# Antibody substitutions at the interface with a DUF2158 domain-containing protein

Target, a DUF2158 domain-containing protein from Actinomycetes: MAIERGDVLKATTAGGGTIELRALGAPMQGRDFPVVWVCTEAEWRRSQAVGDEADGLPWPLDAVQELATA

Starting antibody Fv: VH: QVQLVQSGGGLVQPGGSLRVSCAASGFAFNDYIMDWVRQAPGKGFEWVGRSKDKANNFTTEYAASVRGRFTISRHTSEDLLYLELNTVKTEDTAVYFCARDNLEEGENIIIDIGFDIWGQGTMVTVSS VL: DIQMTQSPSSVSASVGDRVIITCRASQGIEHVLAWYQQKPGRAPRLLIYDASTLYSGVPSRFSGRGSGTEFTLTINSLQPEDFATYYCQQLFLFPLTFGGGTKVEIK

A model of the two together, with the target as the first chain:
């Protein structure tokens, strides 16, 4: 699965549910496992409108289910 | 009747060990994530850890405060969940609850329900 | 870790009152939030999940709202059996975390 900045991801929450997140970049090696930096759709839209960097967090790559279809 | 019945607990000295047990009935125990949470006297809740379901090979996860000291396991044929507390500290004093961690499956989405069934709680007191 | 802050820490109210309890997350958690009721000496009981969905068997006077970082639990006509402490919980990001609780006392 090729992930790039701006992609919408279907991801798994800590509780095991499904959410959609925006990728802030390609997957990278985290401290203990591979991650992708993500943000919420609301934060993505805010950052795009203002032109600054989105506040993100590292999401475990194995908790990304698929790219969301457009 | 869906229920979780706890046993074990009691008084233990710092550095000691203790096991708390949780017996499930009325549901397909191995198909659910099971969590342990604790509540110190007069305080709120702290998530301790969990055993994932059969689909995830019953792998476990722990809060940083207990990682390396506590062990969560299952007896999958007897529908028992265990929490083994080792190298205990006074700050481990709490009522320990087991809980079923549930999900709601929709067409294209899985919704977090959270802890929909709780055991009655087991007091663990760590004191000299 | 995501901090969950509840307010008020306690409230005194009369039977029939509308009670509103607030839960704030230190970062966005979408709708991934549950509410629990705990009576003294008892295990908690799930009231609301996914921020606003009423759990089976829970009276309709309980309702939940919010998304992102701000969430409320409302009891629309407080009953004597609603004397309890209420907790929110996020299930969005590991580790799972709870609010500090709101104690509802009957005046």

The site centered on the target's Ala14–Gly15 loop and the flanking strand residues Thr13 and Gly16 to Ile19. Leu21, Thr40, Leu57 and Trp59 formed an adjoining, largely hydrophobic patch. CDR-H3 lay along Gly15 to Thr18, CDR-H2 reached Ala14, and CDR-L1 and CDR-L3 covered the loop and the patch.

All structures and binding effects described here were calculated, not measured. Antibody residues carry H: (heavy) or L: (light) and are numbered sequentially along each chain; target residues have no prefix. Each mutant was built on and compared with the current lead, initially the starting Fv.

## 1. H:R50L + H:N108Y + H:I109Q

Predicted affinity fell sharply, and the mutant could not be placed reliably on the target. In the lead, H:Arg50 hydrogen-bonded to the Ala14 backbone, the H:Asn108 backbone bonded to Lys10, and H:Ile109 grazed Thr18. Leucine cannot supply arginine's side-chain hydrogen bond, a plausible cost, although either CDR-H3 substitution may have contributed.

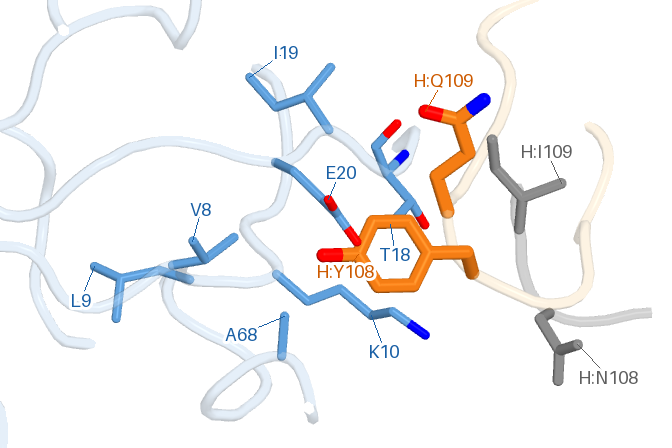
H:N108Y + H:I109Q overlaid on the lead's pose near Lys10, Thr18 and Glu20, with old side chains gray, new ones orange and target residues blue. Throughout, dashed lines are the polar contacts of just the one model drawn; some don't hold up in repeat predictions, and the text doesn't count them.

## 2. H:N30S + H:I109D + L:E30F

This mutant was a poorer predicted binder. H:30 still had no stable contact, and H:109 stayed marginal at Thr18. In CDR-L1, L:Glu30 had rested against Thr40, whereas phenylalanine also reached Ile19, Leu21, Leu57 and Trp59. Meanwhile L:Leu93 lost Leu57 and Trp59, so the ring may have competed with CDR-L3 for the patch. The new charge at H:109 could also have been costly.

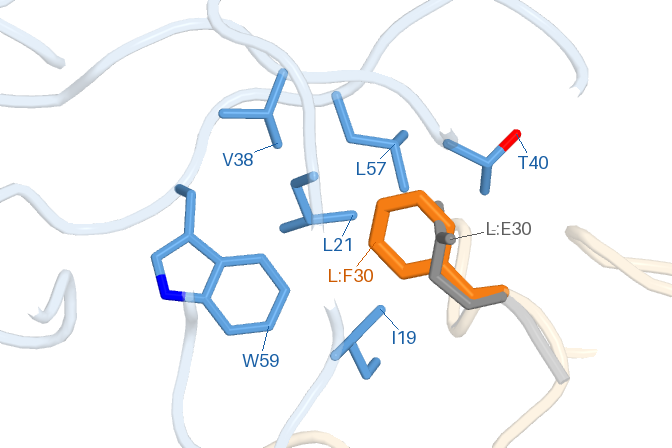
L:E30F among Ile19, Leu21, Thr40, Leu57 and Trp59, with the earlier binder overlaid on the new pose.

## 3. L:L93M

Predicted affinity increased, and the mutant became the current lead. Like leucine, methionine at this CDR-L3 position packed against Leu57 and Trp59. Its neighbors adjusted: L:Phe92 exchanged Ile19 for Leu57, and L:Phe94 gained contact with Ala14. The flexible, unbranched side chain probably let the loop settle more comfortably while keeping the patch covered.

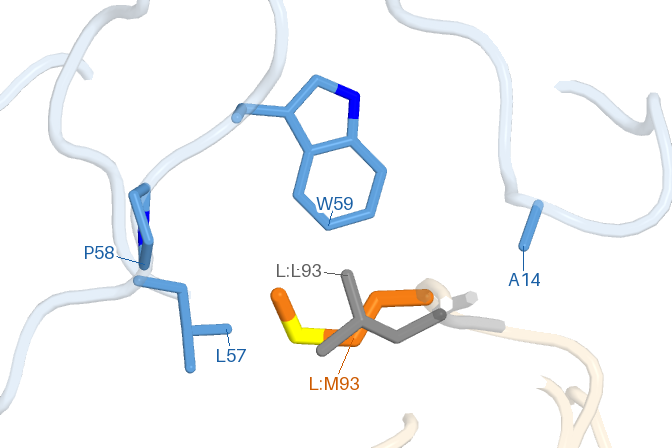
L:L93M with Ala14, Leu57, Pro58 and Trp59.

## 4. H:L103R + H:I110V + H:D112P

A large decrease in predicted affinity followed, with no dependable model of the complex. In the lead, H:Leu103 lay against Gly16, while H:Ile110 covered Gly17 and bonded through its backbone to Thr18. H:Asp112 packed on Gly15 and hydrogen-bonded to Thr13 and the backbone of Gly16 and Gly17. Proline lacks a polar side chain and restricts loop geometry, making it a likely but unisolated cause.

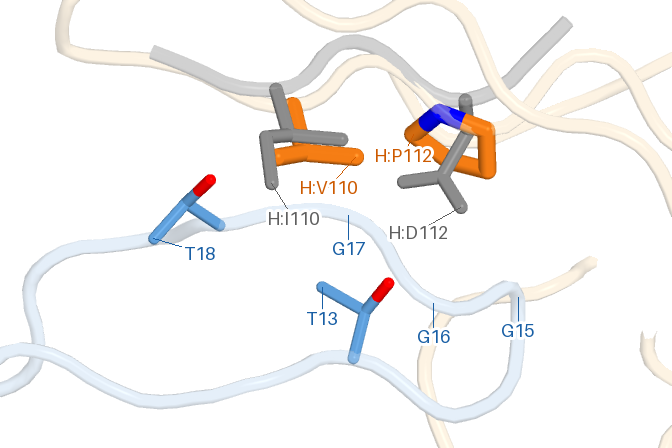
H:D112P + H:I110V beside the target segment from Thr13 to Thr18.

## 5. L:V32F

The substitution lowered predicted affinity. L:Val32 in CDR-L1 had contacted Thr13, and phenylalanine extended to Ile19 as well. L:Phe92 regained Ile19 and the L:Leu91 backbone bonded to Thr13, but H:Asp112 lost its hydrogen bonds to Thr13, Gly16 and Gly17. The larger ring may have crowded the region where the two antibody chains met the target loop.

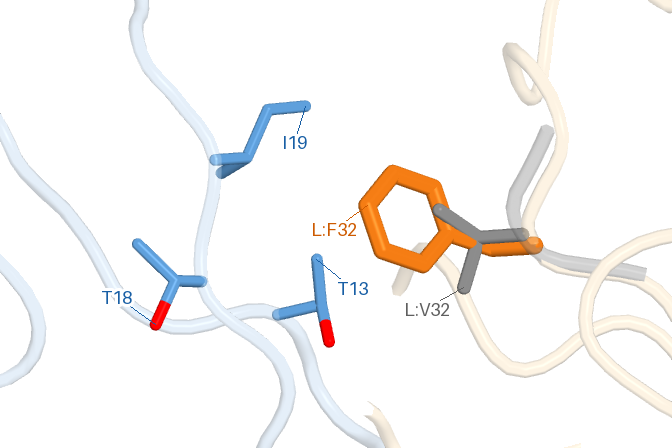
L:V32F next to Thr13, Thr18 and Ile19.

## 6. H:L103Y + L:L91K

Predicted affinity was essentially unchanged, and the lead was retained. Tyrosine gave up H:Leu103's contact with Gly16. Lysine preserved L:Leu91's backbone bonds to Ala14 and Gly15, but not its packing on Gly15. H:Asp112 lost the same bonds as in mutant 5, so their loss alone did not dictate a decline. New packing of H:Ile109 on Thr18 and L:Phe92 on Ile19 may have compensated.

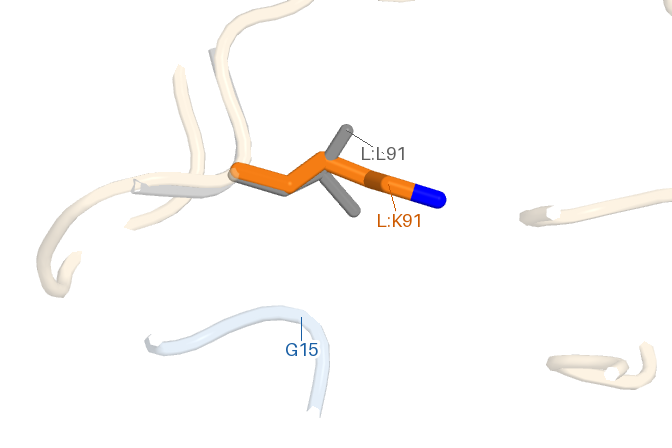
L:L91K beside Gly15.

## 7. H:R50Y + H:I109P

The mutant was a far poorer predicted binder, and its placement was uncertain. It replaced the arginine that bonded to the Ala14 backbone with a rigid ring, and put proline where H:Ile109 had brushed Thr18. Proline could have distorted the adjacent backbone pairing of H:Ile110 with Thr18. Mutant 1 had altered these positions too, so their effects remained entangled.

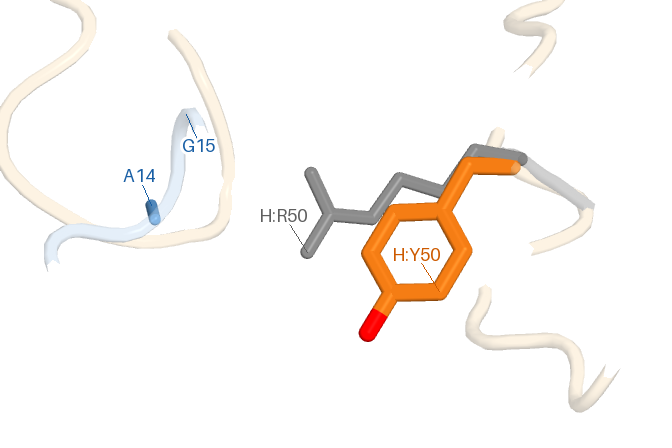
H:R50Y overlaid on the lead's pose near Ala14 and Gly15.

## 8. H:I110L + H:D112N

Predicted affinity decreased. Leucine kept the backbone bonds from H:110 to Thr18 but lost the packing on Gly17, while asparagine reproduced the contacts of H:Asp112. Elsewhere, H:Ile109 gained Thr18, and L:Phe92 replaced L:Glu30 on Ile19. These small shifts did not clearly explain the result. One possibility is that a neutral amide accepted hydrogen bonds from the glycine-rich backbone less strongly than a carboxylate.

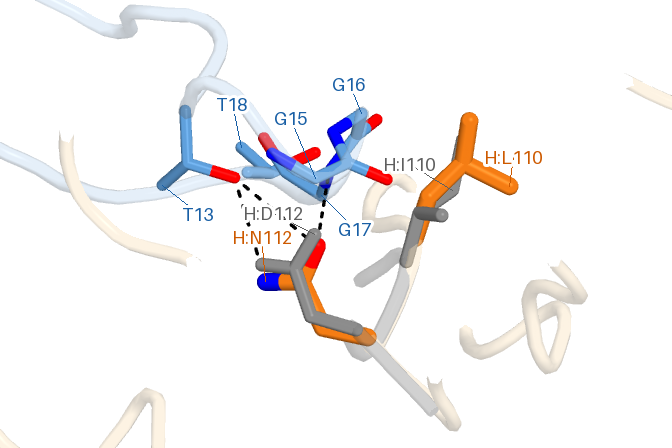
H:D112N + H:I110L along Thr13 and Gly15 to Thr18.

## 9. H:I109G + H:I110M + L:F94L

This combination was a better predicted binder and became the current lead. Glycine, like isoleucine, hardly engaged Thr18. H:Met110 retained the backbone bonds to Thr18 without packing on Gly17, and L:Leu94 took over phenylalanine's contact with Ala14. L:Phe92 gained Ile19, while L:Glu30 lost Ile19 and L:Leu96 lost Ala14. The contacts offered no clear reason for the gain; removing two β-branched residues may have eased the fit of CDR-H3 against the strand.

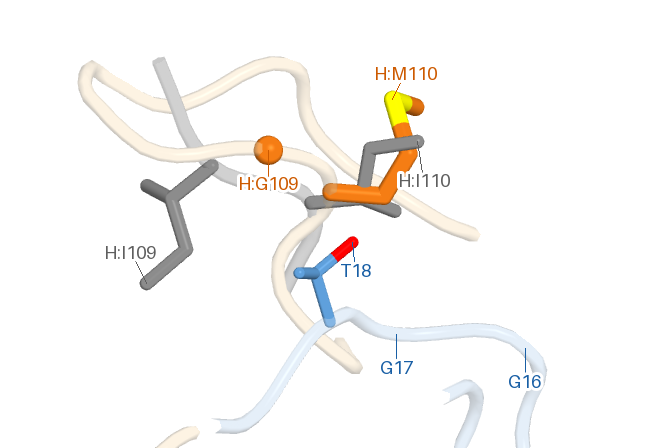
H:I110M + H:I109G against Gly16, Gly17 and Thr18.

## 10. H:D101N + L:V32D

Predicted affinity held about level, so neither substitution was kept. H:Asp101 in CDR-H3 had only skirted Gly15, whereas asparagine hydrogen-bonded to its backbone. Aspartate at L:32 largely gave up valine's packing on Thr13. L:Gln27 also gained Leu57, and L:Glu30 regained Ile19. The gains and the loss may have canceled.

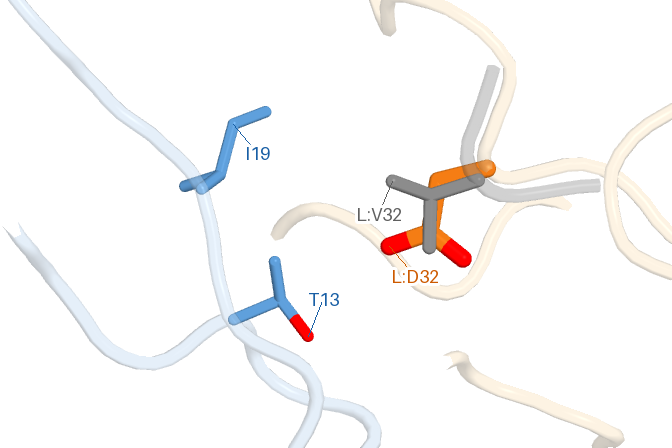
L:V32D near Thr13 and Ile19.

## 11. L:F92S

This single substitution caused a steep fall in predicted affinity and left no credible binding pose. L:Phe92 had paired its backbone with Ala14 and packed its ring against Ile19, Leu57 and Trp59. Serine could in principle keep the backbone bond but is too small and polar to cover that surface, suggesting that the ring was a principal anchor.

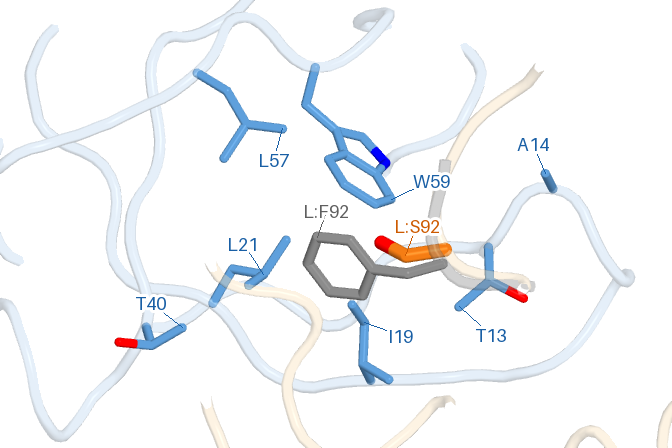
L:F92S with Ala14, Ile19, Leu57 and Trp59.

## 12. H:D101M + L:Q27V

Predicted affinity rose, and both substitutions entered the current lead. Methionine turned the marginal approach of H:Asp101 into packing against Gly15. Valine at L:27 made no consistent contact, where glutamine had grazed Leu57. Because glycine has no side chain, a flexible nonpolar group can lie close to its backbone. That made H:Met101 the more evident explanation, although it was not tested alone.

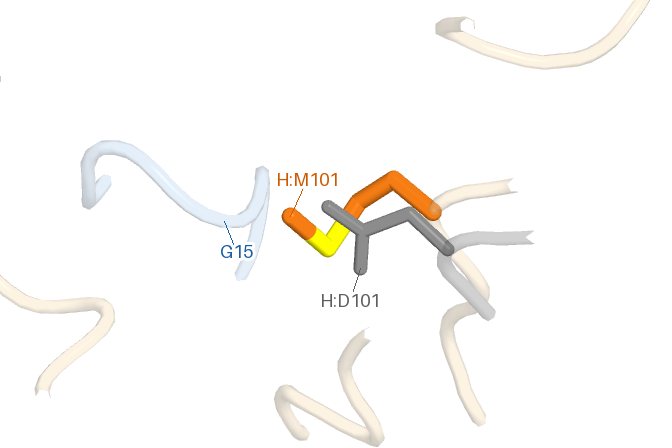
H:D101M beside Gly15.

## 13. H:M110Q + L:L91D + L:F92L

The result was a poorer predicted binder. H:Gln110 kept the backbone pairing with Thr18 but lost a further bond to that residue. L:Asp91 maintained the bonds to Ala14 and Gly15 without leucine's packing, and L:Leu92 held Ala14, Ile19 and Trp59 but not Leu57. H:Asp112 also lost Gly16. Reduced nonpolar coverage probably outweighed new contacts of L:Val27 with Leu57 and L:Glu30 with Ile19.

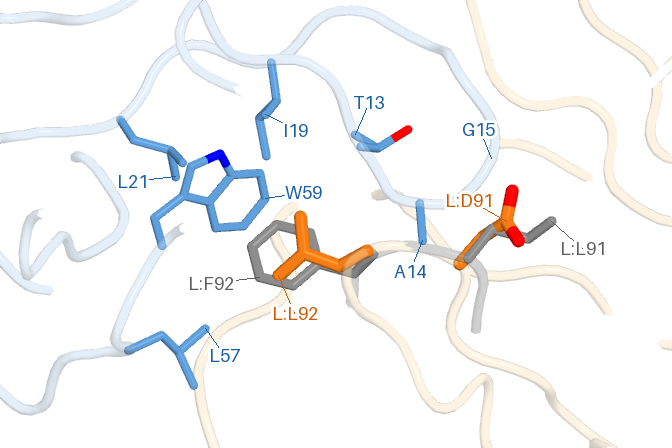
L:F92L + L:L91D with Ala14, Gly15, Ile19, Leu57 and Trp59.

## 14. H:R50T + L:G28S

Predicted affinity fell. Threonine, much shorter than arginine, lost the bond to the Ala14 backbone and made no lasting contact. Serine at L:28 remained as peripheral to Thr40 as glycine had been, and L:Phe92 lost Leu57. Together with mutants 1 and 7, this suggested that arginine's reach and donor groups mattered, though H:50 was never changed alone.

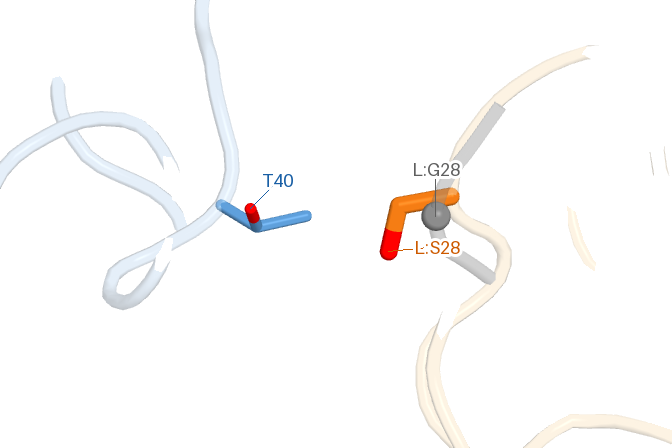
L:G28S near Thr40.

## 15. L:L91N + L:F92W

These substitutions decreased predicted affinity. Asparagine preserved the backbone bonds of L:91 but no longer packed on Gly15. Tryptophan kept Ala14, Ile19 and Trp59 and added Leu21 and Thr40, yet lost Leu57, while L:Met93 lost Trp59. Since mutant 6 had tolerated losing the Gly15 packing, the bulky indole may have been the greater problem, shifting CDR-L3 on the patch.

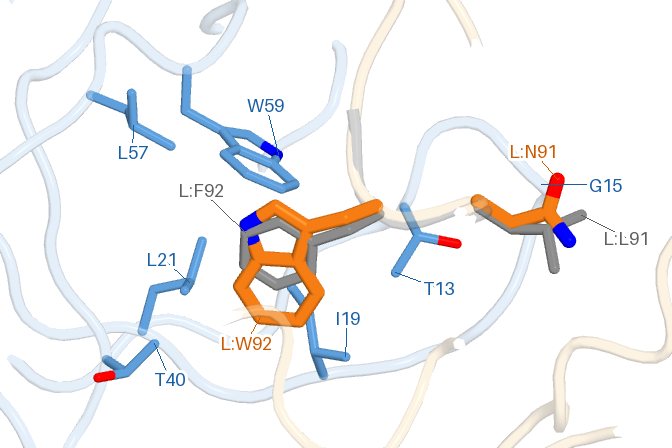
L:F92W + L:L91N with Gly15, Ile19, Leu21, Thr40, Leu57 and Trp59.

## 16. L:F92L

On its own, this substitution gave a poorer predicted binder. Leucine retained the Ala14 backbone bond and the packing on Ile19 and Trp59, but fell short of Leu57. L:Val27 picked up Leu57, and L:Glu30 moved from Thr40 to Ile19. Hydrophobicity alone apparently could not replace phenylalanine's broad ring, which may also account for part of the decline in mutant 13.

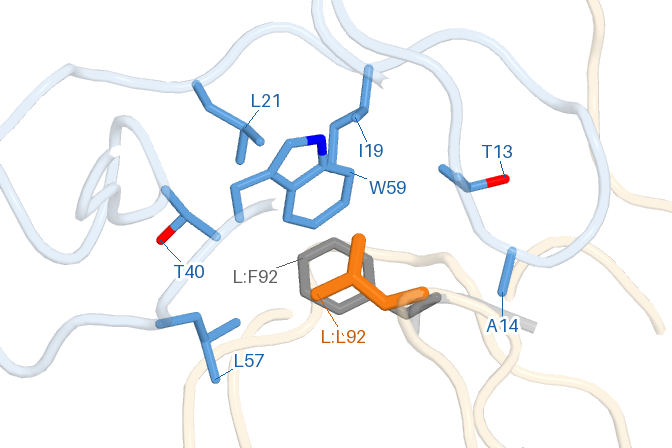
L:F92L with Ala14, Ile19, Leu57 and Trp59.

## Final design and target preferences

Mutant 12 was the best design overall, with a confidently modeled interface and a predicted affinity far above that of the starting Fv. It carried H:D101M + H:I109G + H:I110M + L:Q27V + L:L93M + L:F94L.

Final Fv: VH: QVQLVQSGGGLVQPGGSLRVSCAASGFAFNDYIMDWVRQAPGKGFEWVGRSKDKANNFTTEYAASVRGRFTISRHTSEDLLYLELNTVKTEDTAVYFCARMNLEEGENGMIDIGFDIWGQGTMVTVSS VL: DIQMTQSPSSVSASVGDRVIITCRASVGIEHVLAWYQQKPGRAPRLLIYDASTLYSGVPSRFSGRGSGTEFTLTINSLQPEDFATYYCQQLFMLPLTFGGGTKVEIK

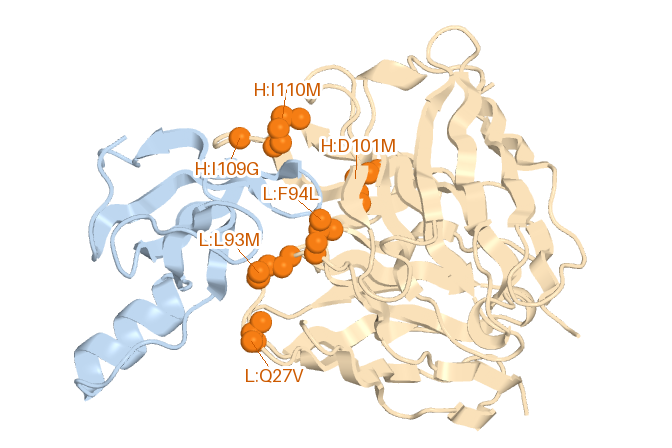
The whole final complex, with the target pale blue, the binder pale orange and side chains that differ from the start shown as orange spheres.

On the hydrophobic patch, the predictions favored phenylalanine at L:92 to span Ile19, Leu57 and Trp59, with flexible methionine beside it at L:93. These preferences had the firmest support, coming from single substitutions.

Around the glycine-rich loop, they favored recognition of the target's backbone: a long donor at H:50 (arginine) for Ala14, a short acceptor at H:112 (aspartate) for Gly16, Gly17 and the nearby Thr13, and main-chain bonds from L:91, L:92 and H:110. Methionine at H:101 and H:110, glycine at H:109 and leucine at L:94 accompanied gains, although only in combinations.

The predictions argued against a small polar or aliphatic residue at L:92 and a bulky ring at L:32. Less conclusively, they disfavored replacing H:Arg50, placing proline at H:109 or H:112, and introducing phenylalanine at L:30 or tryptophan at L:92. Those larger rings touched more of the target, but their neighbors lost contacts, so the computed preference was for side chains that fitted their own space.